# Reviewing a minibinder for DNA primase TraC

The target is DNA primase TraC from Gammaproteobacteria.

Target sequence: MDEITYLEVPFEDKEKVKSLGARWHSERKKWFVPKGLDTGPFENWLPIYDDHASQKAISPFYLLQSTELCWKCDKPSEVITFASHGTIDTESDERSEGLTKYLYVSFIPERLRVYLDLHFKSYYLDYSATTDSFYYMNHCQHCKAPLGDFFMHSEPEGAFFPISAEMSADIAITRLKESGFVKISASESYGVIEHILENGQMKEFQP

Starting binder sequence: QFYFEEALQDIIEEAANGAEYLKGDEDDEEFRAQMRRRFERREARLKARGASPEELQQFAELYEVWDALVREARRRRRQ

Predicted complex (target, then binder):
């Protein structure tokens, strides 16, 4: 890192960023990451106008795991998405505290991306002809066919649209560790997530 | 156990969220065949889990509402 990176830090977070190695720039009146220090740990404090993120997900932030029947090979495949207890819109600063499920995810923080690359190799950025855009898509573990978010989230009995408590209970829920807000760019869905969180299998907590 | 009424409300919302993402160029005959296969697979899974004839009928009705919304969204996108 040959350049310093300025941060946007709420007053209550100043001791935390300081302990991670950020320093105060007295002239600019901003916290910054010194030259040569990895900016990864500071991801949640990067400037809001970063065009990579349209929302800040409010804690708790969850990883959801379900099973989808592959449209191409008919085999069941593991699929993932995310949820949180609300969002803050980065453009308007409007806060929504309703349970939120995410889809068509086009941006996730590097720390989370590295975790996903290691543990969920079938979930990665890909082009969708359906949307004419790039987003993080699930792929069939068996035949590598792309598994698009429309059907998984909107089709009755889709992987993230269970219509019964029994089917909701098949969904695994992992609370992901985070510092500050999780920056994300995605579409939001509200109704079904309540049943998933109520009935799903809460996996190991990672506070 | 089943959330048919709540699912009906959610279908309207979820279909609206996804309507702008239905920009496929695939043939209507091929798409309709895919939709029939999807329904049959879902229905078979419900039967295997012991769904009653009444629950299967409610599912078919729910699925038809969703299918109709998808068909209308695709029709609008082509215009």
């Amino acid at each position: 890192m040959d350049e310093i990176t300025y941060l946007e830090v709420p007053f209550e977070d100043k001791e935390k960023v300081k302990s991670l190695g950020a320093r105060w720039h007295s002239e600019r009146k901003k916290w910054f990451v010194p030259k040569g220090l990895d900016t990864g740990p500071f991801e949640n404090w990067l400037p809001i106008y970063d065009d990579h993120a349209s929302q800040k997900a409010i804690s708790p932030f969850y990883l959801l795991q379900s099973t989808e029947l592959c449209w191409k090979c008919d085999k069941p495949s593991e699929v993932i998405t995310f949820a949180s207890h609300g969002t803050i819109d980065t453009e308007s600063d409007e806060r929504s505290e309703g349970l939120t499920k995410y889809l068509y995810v086009s941006f996730i923080p590097e720390r989370l991306r590295v975790y996903l690359d290691l543990h969920f190799k079938s979930y990665y950025l890909d082009y969708s002809a359906t949307t004419d855009s790039f987003y993080y898509m699930n792929h069939c573990q068996h035949c590598k066919a792309p598994l698009g978010d429309f059907f998984m989230h909107s089709e009755p009995e889709g992987a993230f649209f269970p219509i019964s408590a029994e089917m909701s209970a098949d969904i695994a829920i992992t609370r992901l560790k985070e510092s500050g807000f999780v920056k994300i760019s995605a579409s939001e869905s509200y109704g079904v997530i309540e049943h998933i969180l109520e009935n799903g299998q809460m996996k190991e907590f990672q506070p | 156990q089943f959330y048919f009424e709540e699912a009906l409300q959610d279908i309207i919302e979820e279909a609206a969220n996804g309507a702008e993402y239905l920009k496929g160029d695939e043939d209507d005959e091929e798409f309709r065949a895919q939709m029939r296969r999807r329904f049959e697979r879902r229905e078979a899974r419900l039967k295997a889990r012991g769904a009653s004839p009444e629950e299967l009928q409610q599912f078919a009705e729910l699925y038809e509402v969703w299918d109709a919304l998808v068909r209308e969204a695709r029709r609008r996108r082509r215009q």

All structures and outcomes here are computed, with each effect inferred by comparing predicted interfaces rather than measured.

## Round 1: Q1M and Y3P

In the binder's N-terminal loop, Q1 makes a backbone hydrogen bond with target A165. Binder Y3 pairs its backbone with target I163, packs against I163, S164, A165 and H195, and hydrogen-bonds to A165 and N199.

Predicted binding is essentially unchanged, so the starting design remains the baseline. Binder M1 only grazes the target and P3 has no stable contact. Binder F2 takes over the backbone bond to target I163 and the packing on A165 and H195, which probably compensates.

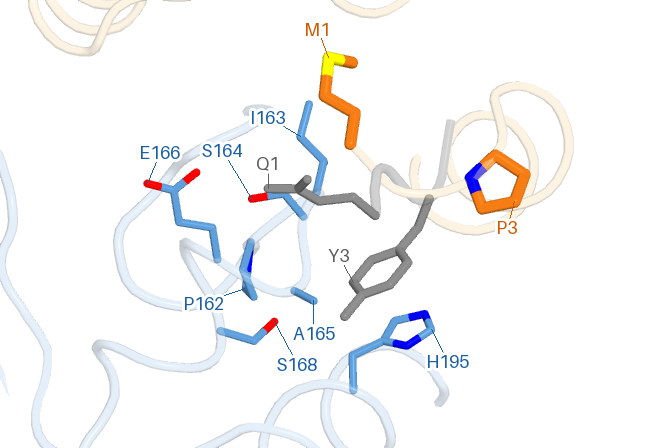
Y3P and Q1M near target I163, S164, A165 and H195, with old side chains gray, new ones orange and target residues blue. In every panel, a dashed line is a polar contact in that particular model; the discussion ignores those that don't recur across predictions.

## Round 2: F59D and L62I

Both replacements are in binder helix 3, where F59 and L62 cover target P156 and I163, and F59 also touches E157.

The variant is predicted to bind more weakly and is dropped. Binder I62 keeps only the contact with target P156, while D59 puts a negative charge beside target E157. Repulsion and lost hydrophobic cover could both contribute.

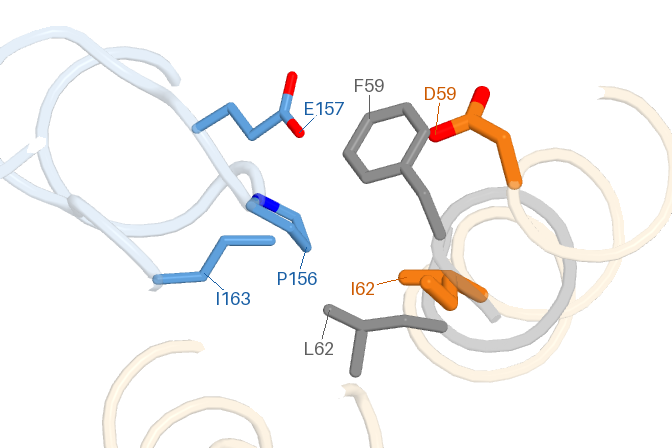
F59D and L62I beside target P156, E157 and I163.

## Round 3: E14A and F59I

Binder E14, in helix 1, packs against target S154 and hydrogen-bonds to S189. Binder F59 again gives up the ring that rests on target P156, E157 and I163.

Predicted binding is reduced, and the baseline stands. Binder A14 still touches target S154, and binder E13 picks up the bond to S189, but I59 hardly reaches the target. Position 59 may need a large ring as well as hydrophobicity, although neither replacement is tested alone.

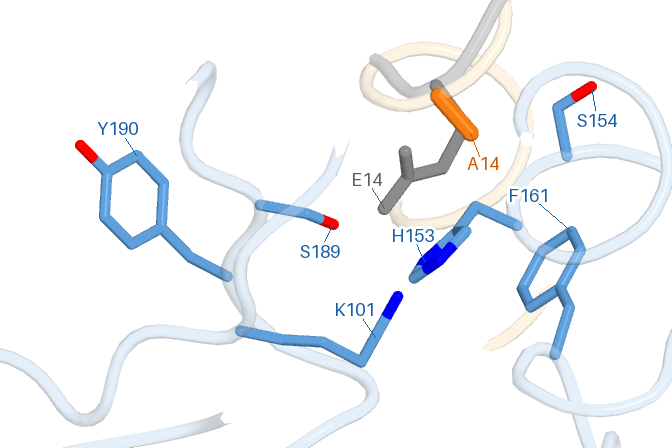
E14A near target S154, F161 and S189.

## Round 4: F2L and G18F

Binder F2 packs against target I163 and S164. G18, in binder helix 1, has no side chain and only brushes target Y104 and F150.

This pair is predicted to bind more tightly and becomes the baseline. Binder L2 keeps the contact with target I163, F18 packs against target F150 and S154, and binder G24 gains a backbone bond to target T130. Filling the space beside an aromatic target residue is a plausible source of the gain, though L2 may share the credit.

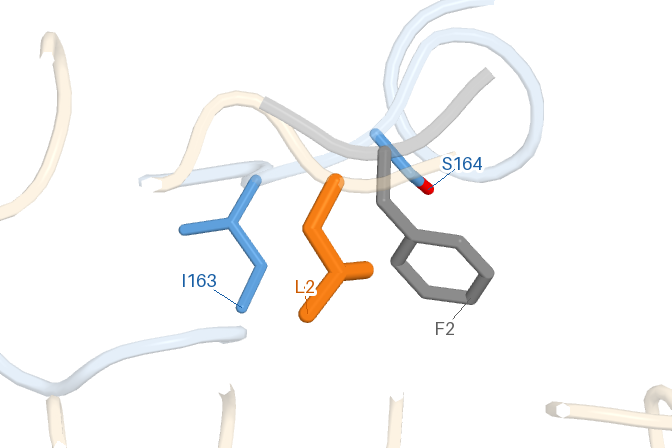
F2L beside target I163 and S164.

## Round 5: F18A, Y21A and K23M

Binder F18 rests on target F150 and S154, while binder Y21 packs against target Y104 and F150 and hydrogen-bonds to S187. K23, in the following binder loop, makes a backbone bond with target T130.

The model predicts weaker binding, so none of these is kept. Binder A21 retains only target Y104, and A18 and M23 make little contact. Trimming both rings probably leaves target F150 poorly covered, and the lost backbone bond may add to the cost.

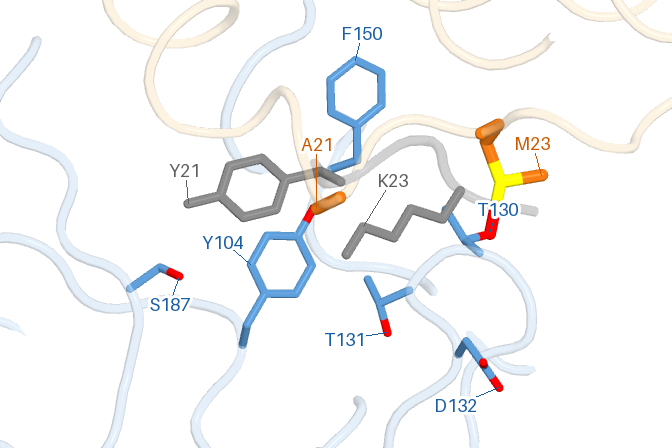
Y21A and K23M near target Y104, T130, F150 and S187.

## Round 6: Y3H, R42Q and L46E

Binder Y3 lies along target I163 to A165. In binder helix 2, R42 forms salt bridges with target E68 and E155 and contacts E157, which binder L46 also touches.

Predicted binding is greatly reduced, and the variant is discarded. Binder H3 keeps the backbone pairing but packs only on target S164. Binder Q42 bonds to the backbone of target P156 without any salt bridge, and E46 sits close to target E157. Removing positive charge and adding negative charge against this acidic surface is the likely problem.

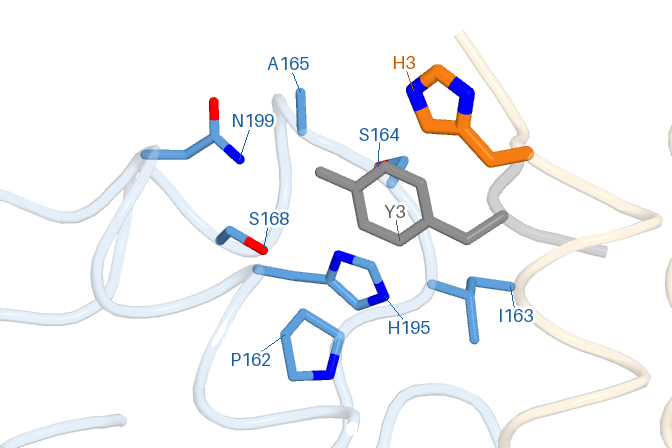
Y3H near target I163, S164, A165, H195 and N199.

## Round 7: Y3P, Q34R and W66F

Binder Y3 contacts target I163 to A165, and Q34, in binder helix 2, grazes target F151. W66, in binder helix 3, packs against target F150, F151 and S154 to P156, and hydrogen-bonds to S154.

There is no clear change in predicted binding, and the baseline stays. Binder F66 preserves the packing without the hydrogen bonds, suggesting that the ring supplies much of what this site needs. Binder R34 remains peripheral, and L2 takes over the backbone pairing that P3 loses.

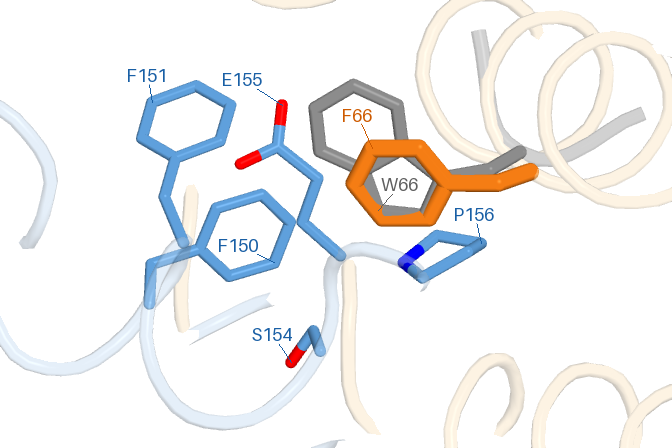
W66F against target F150, F151, S154, E155 and P156.

## Round 8: Y3W and R49P

Besides its packing, binder Y3 hydrogen-bonds to target A165 and N199. R49, in binder helix 2, forms a salt bridge with target D170.

Predicted binding holds level, so neither replacement is adopted. Binder W3 keeps the packing and backbone pairing but loses those other bonds, and P49 has no lasting contact. Binder R42 also loses its salt bridges, while binder I11, E30 and F31 gain packing. These arginine bridges therefore seem dispensable here, so their loss may not explain round 6 alone.

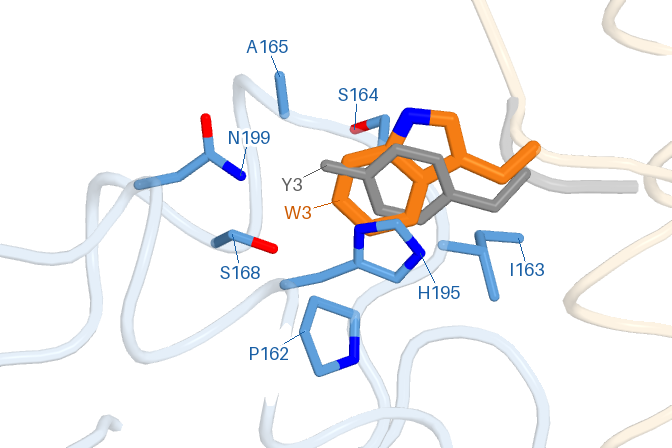
Y3W near target I163, S164, A165, H195 and N199.

## Round 9: A7S, D10F and Y21L

All lie in binder helix 1. A7 touches target F161 and I163, D10 touches F161 and G191, and Y21 contacts Y104, F150 and S187.

Predicted binding is improved, and this variant becomes the baseline. Binder S7 stays on target F161, F10 packs against F161 and V192, and L21 keeps only Y104. Binder R45 gains a salt bridge and a backbone hydrogen bond with target E157. A ring should suit the hydrophobic surface of target F161 better than a carboxylate, but the replacements' separate effects are unknown.

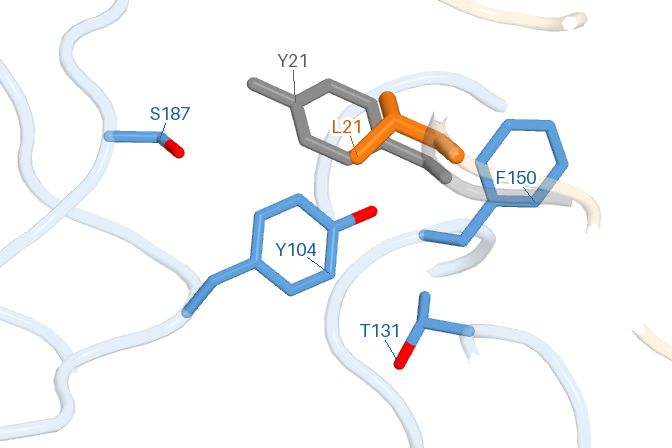
Y21L near target Y104, T131, F150 and S187.

## Round 10: Q1M and E14L

In the current baseline, binder Q1 only skims target S164, and binder E14 only skims target S189.

The variant is predicted to bind far more weakly and is set aside. The binder shifts: its L14 and F10 now pack on target F150, M1 has no stable contact, and Y3 loses its backbone pairing with target I163. The old contacts do not explain so large an effect. Since Q1M was tolerated in round 1, suspicion falls on L14, which may favor a different hydrophobic fit.

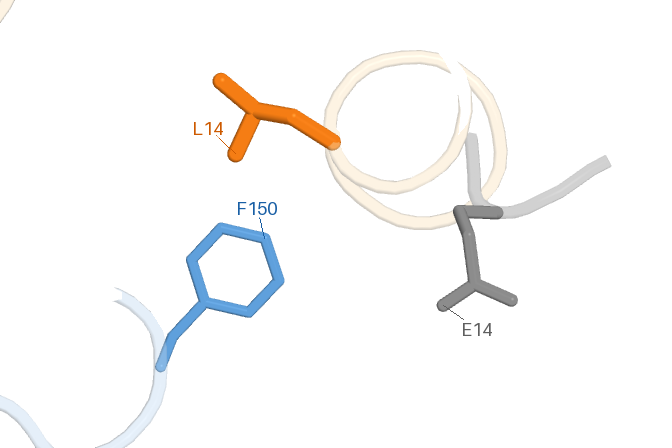
E14L beside target F150, with the old binder superimposed on the new pose.

## Round 11: I11A, L21A and R38L

In binder helix 1, I11 packs on target F161 and L21 on target Y104. R38, in binder helix 2, lies against target F151 and forms a salt bridge with E155.

Predicted binding falls sharply, and the baseline is retained. Both alanines still touch their partners, with less surface to offer. Binder L38 packs on target L69, W71 and F151 but leaves E155, which also loses its hydrogen bond from binder Y63. Thinner packing and an unpartnered target E155 are both plausible causes.

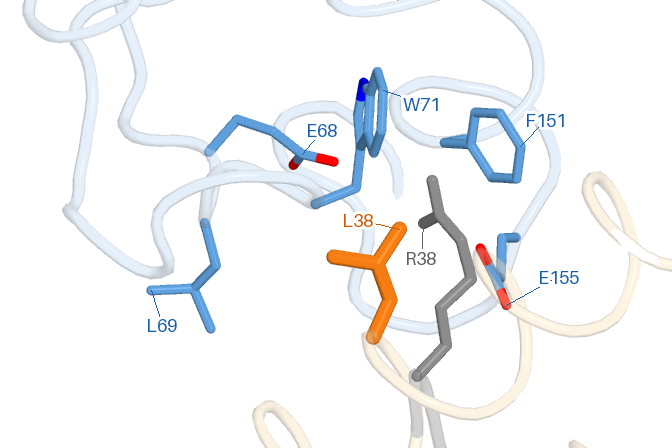
R38L among target E68, L69, W71, F151 and E155.

## Round 12: Y3S and R41K

Binder Y3 contacts target I163 to A165, H195 and N199. R41, in binder helix 2, forms a salt bridge with target D74.

The pair leaves predicted binding about the same and is not carried forward. Binder K41 keeps the bridge and adds a hydrogen bond to the backbone of target W71, so either positive side chain appears to serve. Binder S3 has no stable contact, but L2 moves onto target F161 and H195, perhaps offsetting the loss.

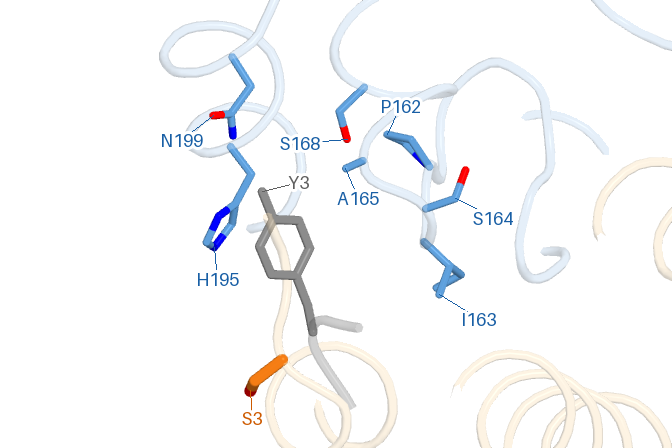
Y3S near target I163, S164, A165, H195 and N199.

## Round 13: F18H and W66F

Binder F18 and W66 both pack against target F150 and S154, with W66 also covering F151, E155 and P156.

Predicted binding is comparable to the baseline, which stays in place. Binder H18 packs on target L103 and F150, and F66 keeps the tryptophan's packing partners. Both positions still offer a flat ring, which may be why the replacements are tolerated.

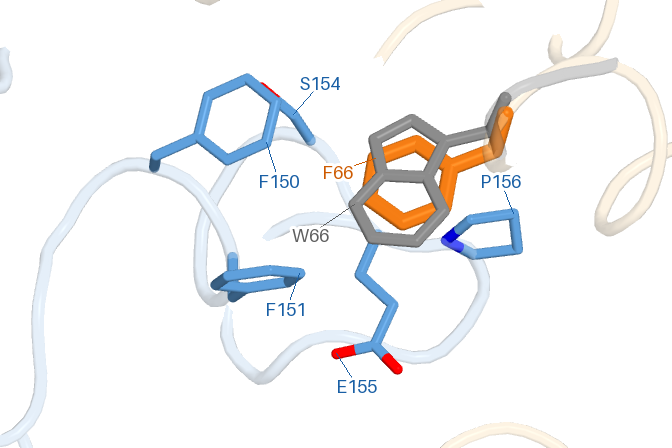
W66F beside target F150, F151 and S154 to P156.

## Round 14: F10H, R41K and W66F

Binder F10 packs on target F161 and V192, R41 pairs with target D74, and W66 packs around target S154 and hydrogen-bonds to it.

These replacements make no clear difference to predicted binding and are not kept. Binder H10 preserves the packing and adds hydrogen bonds to the backbone of target H153 and Y190. Binder K41 keeps the salt bridge and F66 the packing, so each probably fills much of its predecessor's role.

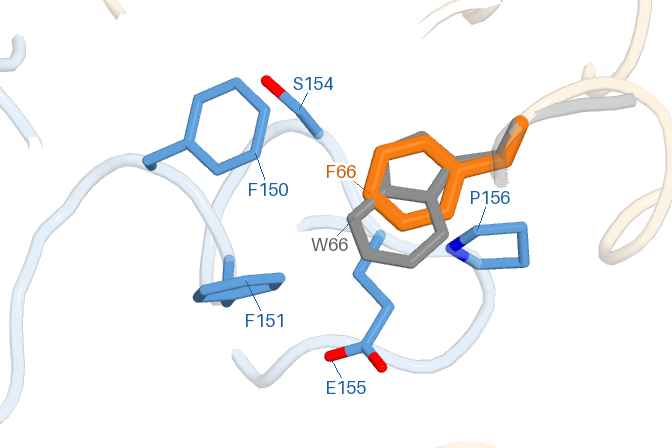
W66F with target F150, F151, S154, E155 and P156.

## Round 15: Y3S and W66F

Binder Y3 lies against target I163 to A165, while binder W66 covers target F150, F151 and S154 to P156.

Together the replacements are predicted to bind more weakly, and the baseline remains. Binder S3 makes no stable contact, and F66 packs without hydrogen-bonding to target S154. Binder L2, S7 and F18 also lose packing on target I163, F161 and S154, respectively. Each replacement was tolerated in other combinations, so small losses may be adding up.

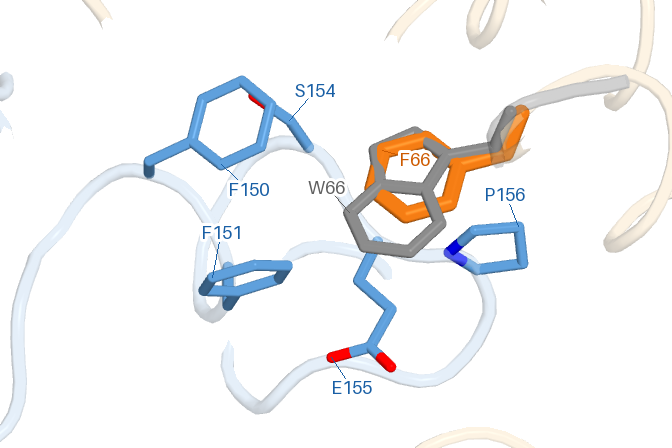
W66F next to target F150, F151, S154, E155 and P156.

## Round 16: Y3P and R41K

Binder Y3 supplies the backbone pairing with target I163 and nearby packing, and binder R41 supplies the salt bridge to target D74.

Predicted binding is effectively unchanged, and the baseline stays. Binder K41 holds the bridge, while P3 makes no stable contact. Binder L2 gains packing on target F161 and H195, again suggesting that a neighbor can cover for the tyrosine.

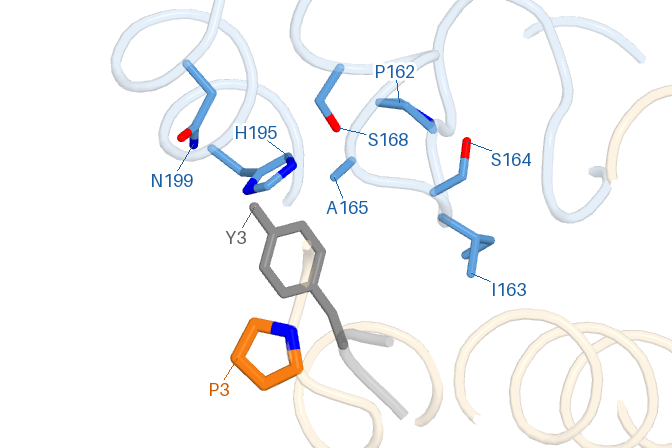
Y3P near target I163, S164, A165, H195 and N199.

## The resulting design

The best design is the baseline from round 9, carrying F2L, A7S, D10F, G18F and Y21L. It is predicted to bind more tightly than the starting design, with a confidently modelled interface.

Final binder sequence: QLYFEESLQFIIEEAANFAELLKGDEDDEEFRAQMRRRFERREARLKARGASPEELQQFAELYEVWDALVREARRRRRQ

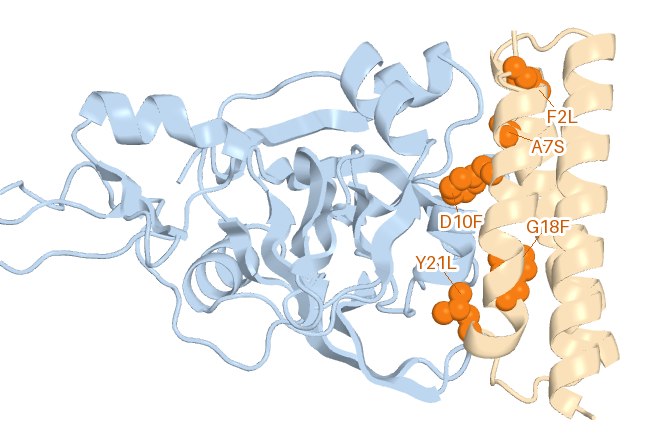
The whole final complex, with the target pale blue, the binder pale orange and side chains that differ from the start as orange spheres.

## What the target asks of a binder

The predictions favor broad hydrophobic cover over target F150, F151, P156, F161 and I163. Rings suit binder positions 10, 18 and 66, with histidine tolerated at 10 and 18 and phenylalanine usually tolerated at 66. They also favor keeping binder F59 and I11, and leucine suffices at 21. Combinations that shrink 11, 18 or 21 to alanine, or replace F59, are predicted to bind more weakly.

The target's acidic residues favor positive charge on binder helix 2. Binder R38, R42 and R45 face target E155 and E157, position 41 accepts arginine or lysine opposite target D74, and binder R49 appears expendable. Acidic side chains at binder 46 or 59, beside target E157, are best avoided.

At the binder's N-terminus, Y3 is often replaceable when residue 2 takes up contacts, but pairing Y3S with W66F reduces predicted binding. The predictions also favor keeping binder E14 despite its slight contact, and especially avoiding leucine there. Because every round combines replacements, these preferences are inferences about individual positions.